# Reshaping a minibinder against a bacterial OmpR/PhoB-type domain

The target is a bacterial OmpR/PhoB-type domain-containing protein.

Target sequence: MRDKPHRLKDGDEIQIALCVRIGFVGADATLPLELTGPNRGLRIDTAAKRVFIGGHEMIPPLSVAQYMLLELLLDHKGKVVSRDEIVTAVWAEDEALGVSEQAIDALVRRLRERIAAIDPDHDYVVTVRGHGFRLDNR

Starting binder: SGLINIFRFRLRPDGAVINVTQRDAFDGELIAEFTQDVELRDNELAVKMERASIVFSFRDGLLVAATARDRQNRIRRELPYRVLN

Co-folded model of the target and the binder:
């Protein structure tokens, strides 16, 4: 719905809602917790959308955006993922038009914080200055 | 996923200081907040984003449109907006 023409006043707020696409990670989160593979490092059970670090499940689950970023980094197998690749992977095409530079940085920071809460001894998400980010998995 | 942008304007004769708050549309989580100081040019205020600019267009001092524009200033999408006051 569009508003009528409006004379802006100091302090006015305008809301723009970008994308009404309904899309969630569709994995069933009711599966039992199992430790698969090494008890070190970061792993994803992609069927269940469950994340493990050092054998400890990440609870509560990552946000959809955080999970998609982590999955993208893992799928690149330690190679650098650019900011443009992150926007493409994490936000739908219509949403991407409204994604700020700061939103990307905040997403990365929040993912780092969630990981550090479980394994503070290793920097999994590495900034590659001028190029993007990569996952340094153990 | 969905994205809600809220633009708060502090007006001056030749432009605005615009504070932008970005939230997830479903859980309301704050994604980012930042401020840009923008000049009024050709009756437009443009807020720069990663891939596009969000452009507020004025006619006779009235806000009449919001659009997303690419780096060549071509309109990619008209953006429905709501004045919150």
């Amino acid at each position: 719905m569009r508003d009528k023409p409006h004379r802006l006043k100091d302090g006015d707020e305008i809301q723009i809602a970008l994308c009404v696409r309904i899309g969630f990670v569709g994995a069933d989160a009711t599966l039992p917790l199992e430790l698969t593979g090494p008890n070190r490092g970061l792993r994803i059970d992609t069927a269940a959308k469950r994340v493990f670090i050092g054998g400890h499940e990440m609870i509560p689950p990552l946000s959809v955006a955080q999970y998609m970023l982590l999955e993208l980094l893992l799928d690149h197998k330690g190679k650098v993922v650019s900011r443009d690749e992150i926007v493409t992977a994490v936000w739908a095409e219509d949403e991407a038009l409204g994604v700020s530079e700061q939103a990307i940085d905040a997403l990365v920071r929040r993912l780092r914080e969630r990981i550090a809460a479980i394994d503070p001894d290793h920097d999994y998400v590495v900034t590659v200055r001028g190029h993007g980010f990569r996952l340094d998995n153990r | 996923s969905g994205l809600i942008n809220i633009f708060r304007f502090r007006l001056r004769p030749d432009g605005a200081v615009i504070n932008v708050t970005q939230r997830d549309a479903f859980d309301g989580e704050l994604i980012a907040e930042f401020t840009q100081d923008v000049e009024l040019r050709d009756n437009e205020l443009a807020v720069k984003m990663e891939r596009a600019s969000i452009v507020f267009s004025f006619r006779d001092g009235l806000l009449v449109a919001a659009t997303a524009r690419d780096r060549q200033n071509r309109i990619r999408r008209e953006l429905p907006y709501r004045v919150l006051n």

All structures and binding effects described here come from computation, and none has been measured.

## The strands facing the target's N-terminal segment

The first mutant is F9M/D60E/L63D. In the starting binder, F9 packs against the target's L8 and I14, D60 grazes its R7, and L63 lies on its I14 while making a backbone hydrogen bond to its H6. This mutant scores below the start, which remains the parent. No reliable bound structure emerges, so any explanation is tentative, but a charged aspartate probably suits the greasy I14 surface poorly.

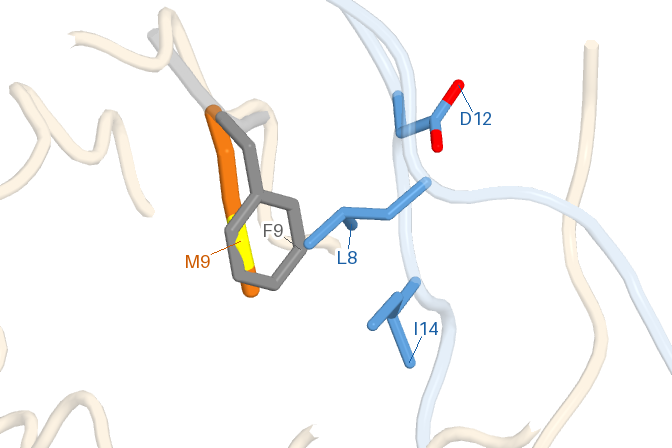
F9M near the target's L8, D12 and I14, with the old side chain in gray, the new one in orange and target residues in blue. Throughout, dashed lines are the polar contacts of just the one model drawn; only those that persist from model to model count as bonds in the text.

In S1P/F26V/L63I, S1 hydrogen-bonds to the target's E95, F26 has no lasting contact, and L63 again starts on the target's I14. The score hardly moves, and the parent stays. Proline loses the hydrogen bond, while isoleucine keeps its backbone bond but leaves I14. Neither lost contact seems essential.

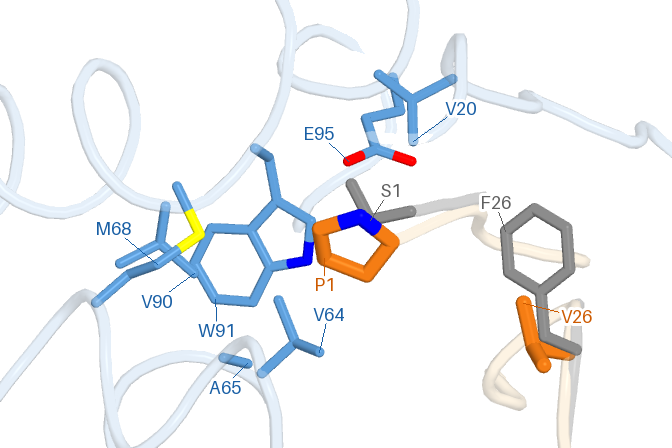
S1P and F26V, with target residues including V20, V64, V90 and E95.

L62Q replaces a leucine lying along the target's P5, H6 and R7. It performs like the parent in silico and is not kept. Glutamine covers the same stretch, suggesting that this spot does not require a hydrophobic side chain.

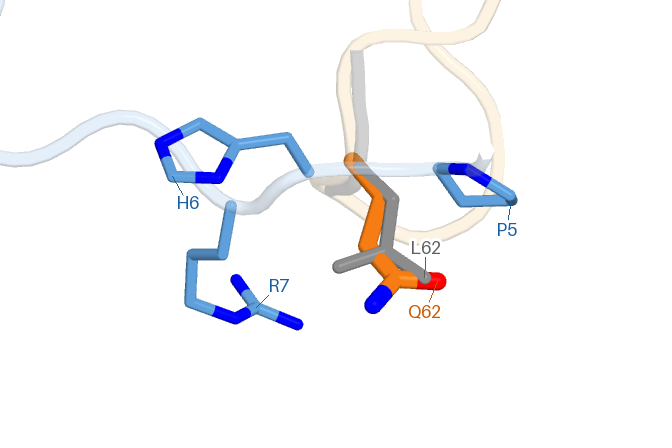
L62Q beside the target's P5, H6 and R7.

R10A trims a binder arginine that only brushes the target's D10. The modelled interaction is essentially unchanged, so R10 stays. Alanine brushes D10 too; the opposite charges were apparently contributing little.

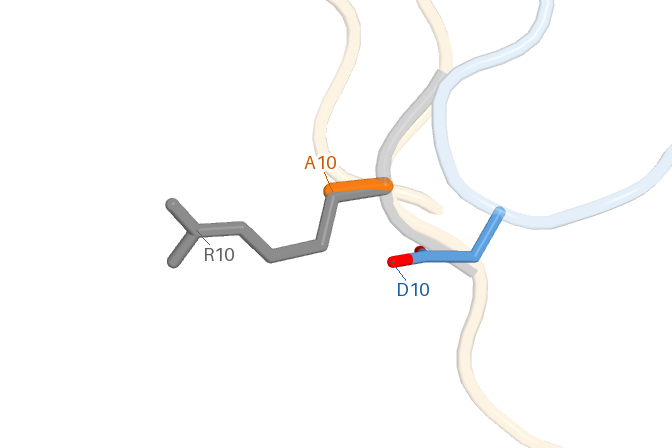
R10A beside the target's D10.

R8D/L62F/L63M alters a salt bridge from R8 to the target's E13, along with the leucines on its P5–R7 stretch and I14. The mutant scores level with the parent and is set aside. Phenylalanine and methionine preserve the leucines' contacts, while aspartate puts a negative charge near E13. That salt bridge looks dispensable, unless the other swaps mask its loss.

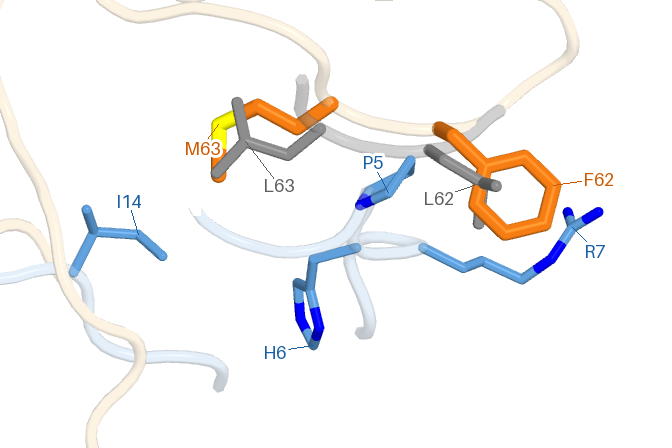
L62F and L63M with the target's P5, H6, R7 and I14.

F56M/E78L/L84M changes F56, which rests on the target's I14 and I16; E78, which forms a salt bridge with its R2; and L84, which packs on its E13 and Q15. The mutant underperforms in silico and is dropped. Its placement on the target is too uncertain to read contacts from, leaving the responsible swap unknown.

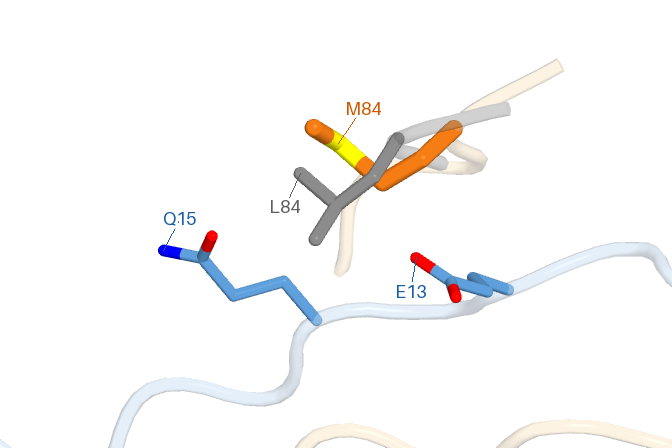
L84M near the target's E13 and Q15.

## The loop facing the target's helices

E50Y changes a binder loop glutamate that forms a salt bridge with the target's R83, touches its I104 and makes a backbone hydrogen bond to its V99. The modelled interaction gets much stronger, and this mutant becomes the parent. Tyrosine keeps the backbone bond, packs against the target's R83, D84, V87, S100, E101 and I104, and hydrogen-bonds to the D84 backbone. A broad ring with a polar tip probably fills this partly greasy, partly charged site better than glutamate can.

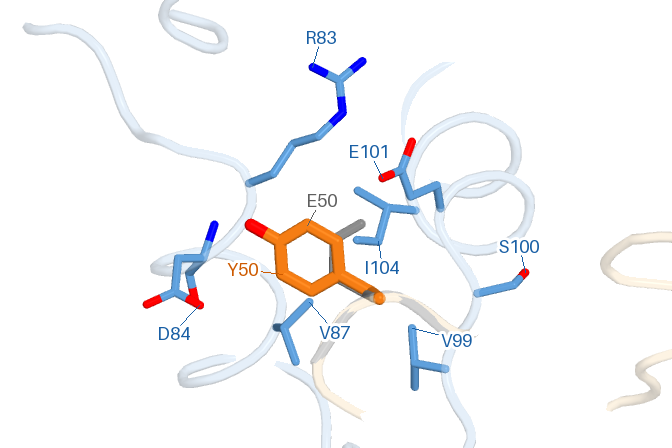
E50Y among the target's R83, D84, V87, V99, S100, E101 and I104.

## The first strand and the neighbouring loop

I4L/N5I/I6T rewrites part of the binder's first strand. I4 packs on the target's Q15 and A17, N5 hydrogen-bonds to the backbones of its I16 and G98, and I6 touches its E13 and Q15. The mutant scores above the parent and replaces it. L4 keeps the old contacts, I5 retains the I16 bond but now packs against G98, and T6 hydrogen-bonds to Q15. Hydrophobic packing at position 5 and a hydroxyl facing polar residues could both help, but their effects cannot be separated.

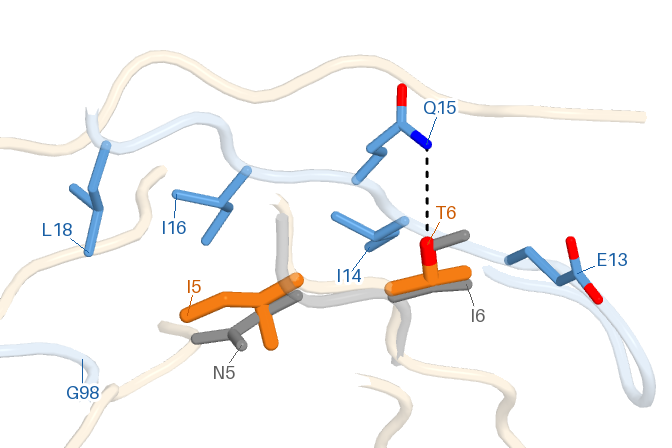
N5I and I6T with the target's E13–I16, L18 and G98.

L4M/I5L/M49L exchanges hydrophobic residues: L4 on the target's Q15 and A17, I5 on its G98, and M49 on its G98 and S100. Predicted binding holds steady, and the parent is retained. Positions 4 and 49 keep their contacts, while L5 leaves G98 and the binder's T6 loses its bond to Q15. Those details appear to have some slack.

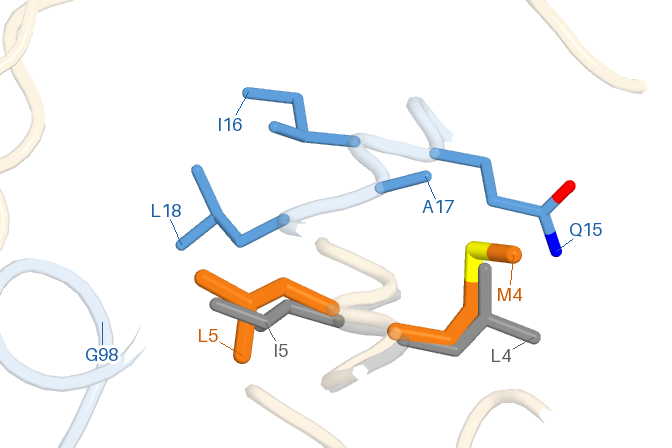
I5L and L4M with the target's Q15–L18 and G98.

In Q22M/Y50R/L62K, Q22 hydrogen-bonds to the target's S100 and G98 backbone, Y50 fills the helical site, and L62 lies along the target's P5–R7. The modelled interaction gets far weaker, so the swaps are discarded. Methionine loses Q22's bonds, while lysine keeps L62's contacts. R50 forms salt bridges with the target's D84 and E101, but sits near its positive R83 and leaves V87 and I104. Charge pairing seems a poor substitute for the ring, though the Q22 swap may also cost something.

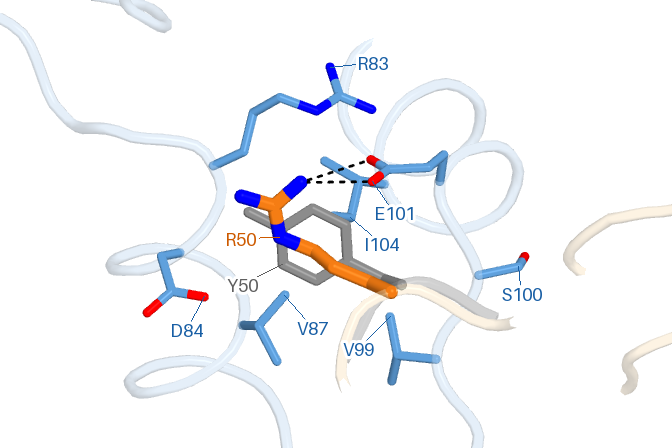
Y50R among the target's R83, D84, V87, V99, S100, E101 and I104.

L4Q/Y50E/A68V changes L4 on the target's Q15 and A17, Y50 in the helical site, and A68 on the target's L97. It scores far below the parent and is not adopted. Q4 loses A17, V68 still touches L97, and E50 regains the R83 salt bridge but gives up most of the ring's packing. Since E50Y alone helped so much, reversing it is the likeliest cause.

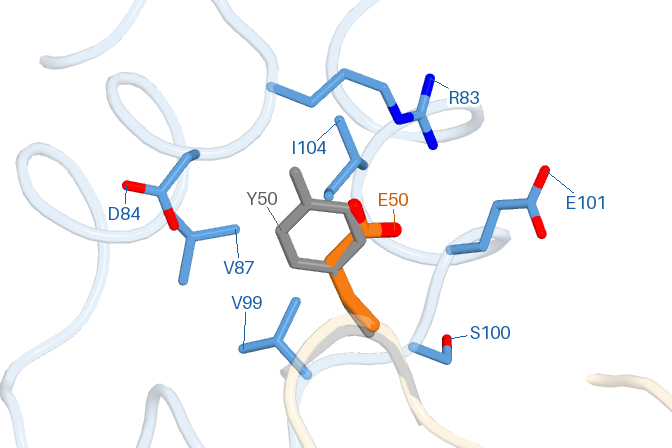
Y50E with the target's R83, D84, V87, V99, S100, E101 and I104.

## Around the target's I16 and L97

A66V enlarges a binder residue that only skims the target's I16. The score is much the same, and alanine stays. Valine makes no closer contact, so the extra bulk seems to find little to grip.

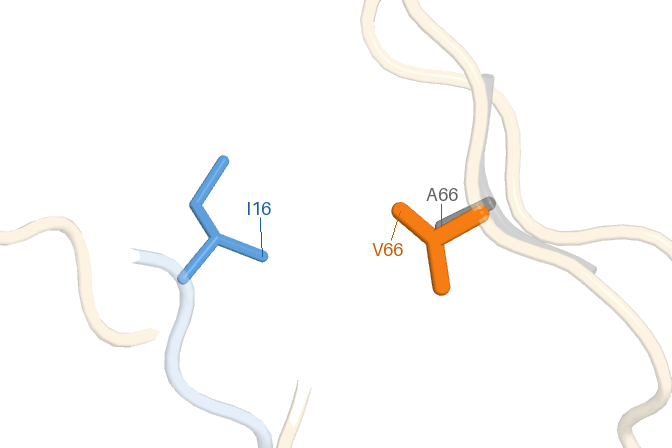
A66V beside the target's I16.

L4K/F7G/R77T involves L4 on the target's Q15 and A17, F7 on its I16, and R77, which packs on its L97 and forms a salt bridge with its D94. In silico the mutant underperforms the parent, which stays. Lysine loses A17, glycine keeps only a backbone bond to the target's I14, and threonine loses the salt bridge and most of the L97 contact. Any of these could matter, and glycine may also loosen the strand.

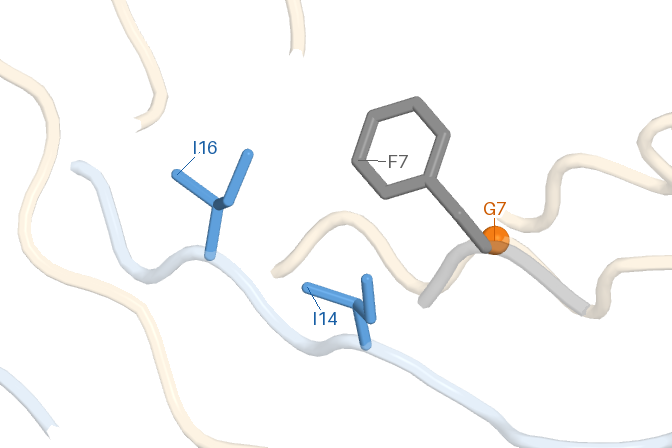
F7G beside the target's I14 and I16.

Q22F/R82D/L84K changes Q22, bonded to the target's G98 and S100; R82, whose backbone pairs with its Q15; and L84, packed on its E13 and Q15. The score falls far below the parent's, and nothing is carried forward. Backbone pairing survives, but K84 stops packing on E13, and F22 trades hydrogen bonds for packing on the target's S100 and A103. As with Q22M, the binder's L3 also leaves the target's G98 and V99, hinting that glutamine helps organize this region.

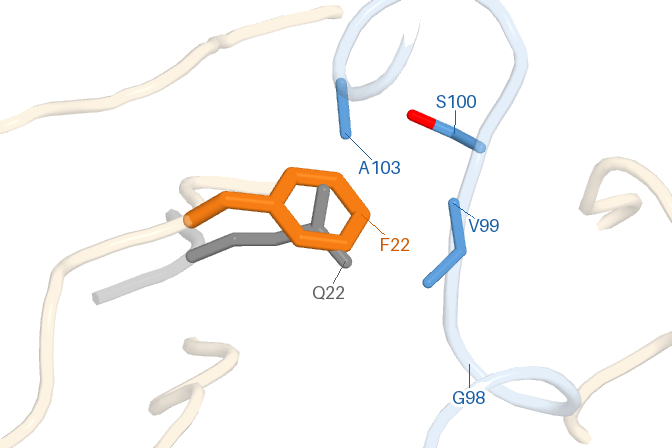
Q22F with the target's G98, V99, S100 and A103.

In T21V/A52T/R76V, T21 has no persistent target contact, while A52 and R76 both rest on the target's L97. This mutant outperforms the parent in silico and takes its place. V21 stays out of contact and V76 only grazes L97, but T52 keeps its packing and adds a hydrogen bond to the L97 backbone. That bond is a plausible source of the gain, although no mutant tests it alone.

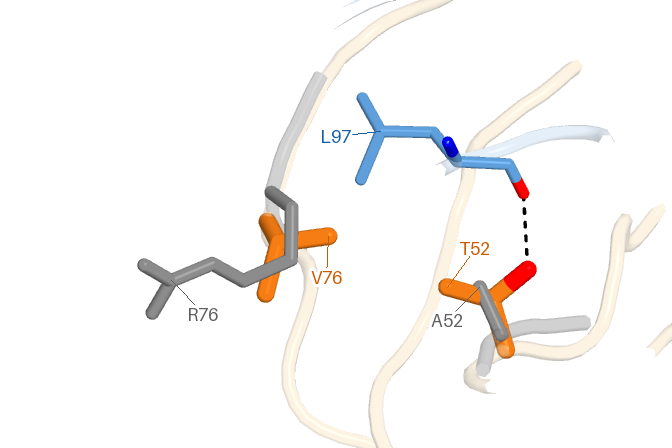
A52T and R76V around the target's L97.

## The edges of the interface

E29H replaces a binder loop glutamate in glancing contact with the target's S63. It scores on a par with the parent and is not kept. Histidine finds no steady partner, consistent with a peripheral position.

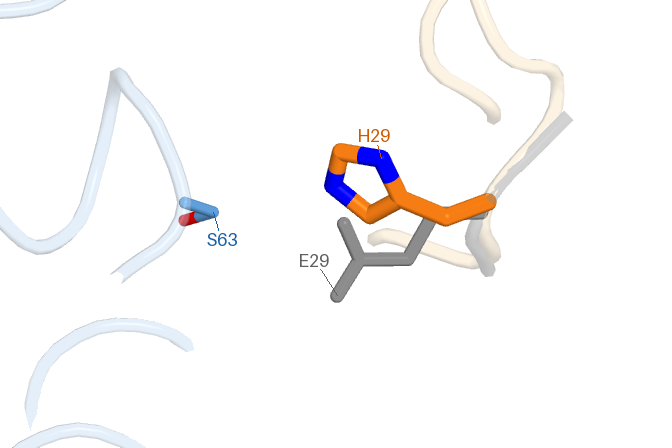
E29H near the target's S63.

L3N/L62S/L84W alters L3, nestled among the target's L18, E95, G98 and V99; L62, along its P5–R7; and L84, on its E13 and Q15. The modelled interaction becomes much weaker, and the parent stands. N3 hydrogen-bonds to the G98 backbone but loses the leucine's packing, S62 reaches only P5, and W84 gains a bond to Q15 while no longer packing on E13. The new hydrogen bonds probably cannot repay the lost packing.

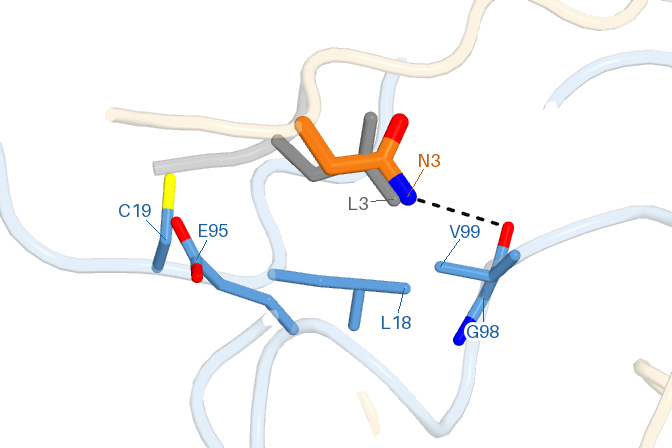
L3N with the target's L18, C19, E95, G98 and V99.

## What this target asks of a binder

The best design carries I4L/N5I/I6T/T21V/E50Y/A52T/R76V. It scores far above the start, and its interface is predicted with confidence.

Final sequence: SGLLITFRFRLRPDGAVINVVQRDAFDGELIAEFTQDVELRDNELAVKMYRTSIVFSFRDGLLVAATARDRQNRIVRELPYRVLN

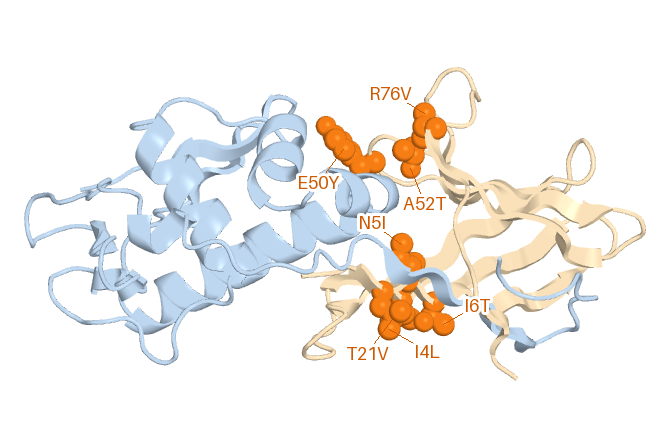
The whole final complex, with the target in pale blue, the binder in pale orange and side chains that differ from the start as orange spheres.

The predictions most clearly favor tyrosine at binder position 50, filling the site around the target's R83, V87 and I104. Beside it, the binder's R51 pairs with the target's D84, and T52 offers a hydroxyl to the target's L97 backbone.

The other anchor is backbone pairing between the binder's first strand and the target's G11–L18. Here the models favor hydrophobic side chains at binder positions 3, 4 and 5, with threonine at 6. The best design also keeps aromatic F7, F9 and F56 over the target's L8, I14 and I16, along with hydrogen-bonding Q22 and hydrophobic L63 and L84, though the evidence for these comes from combined swaps.

Binder positions 10, 29 and 66 tolerate the swaps tried, and 62 accepts glutamine or phenylalanine. The predictions argue against glutamate or arginine at 50 and, less directly, against polar residues at 3 and 4, glycine at 7, hydrophobic residues at 22 and aspartate at 63.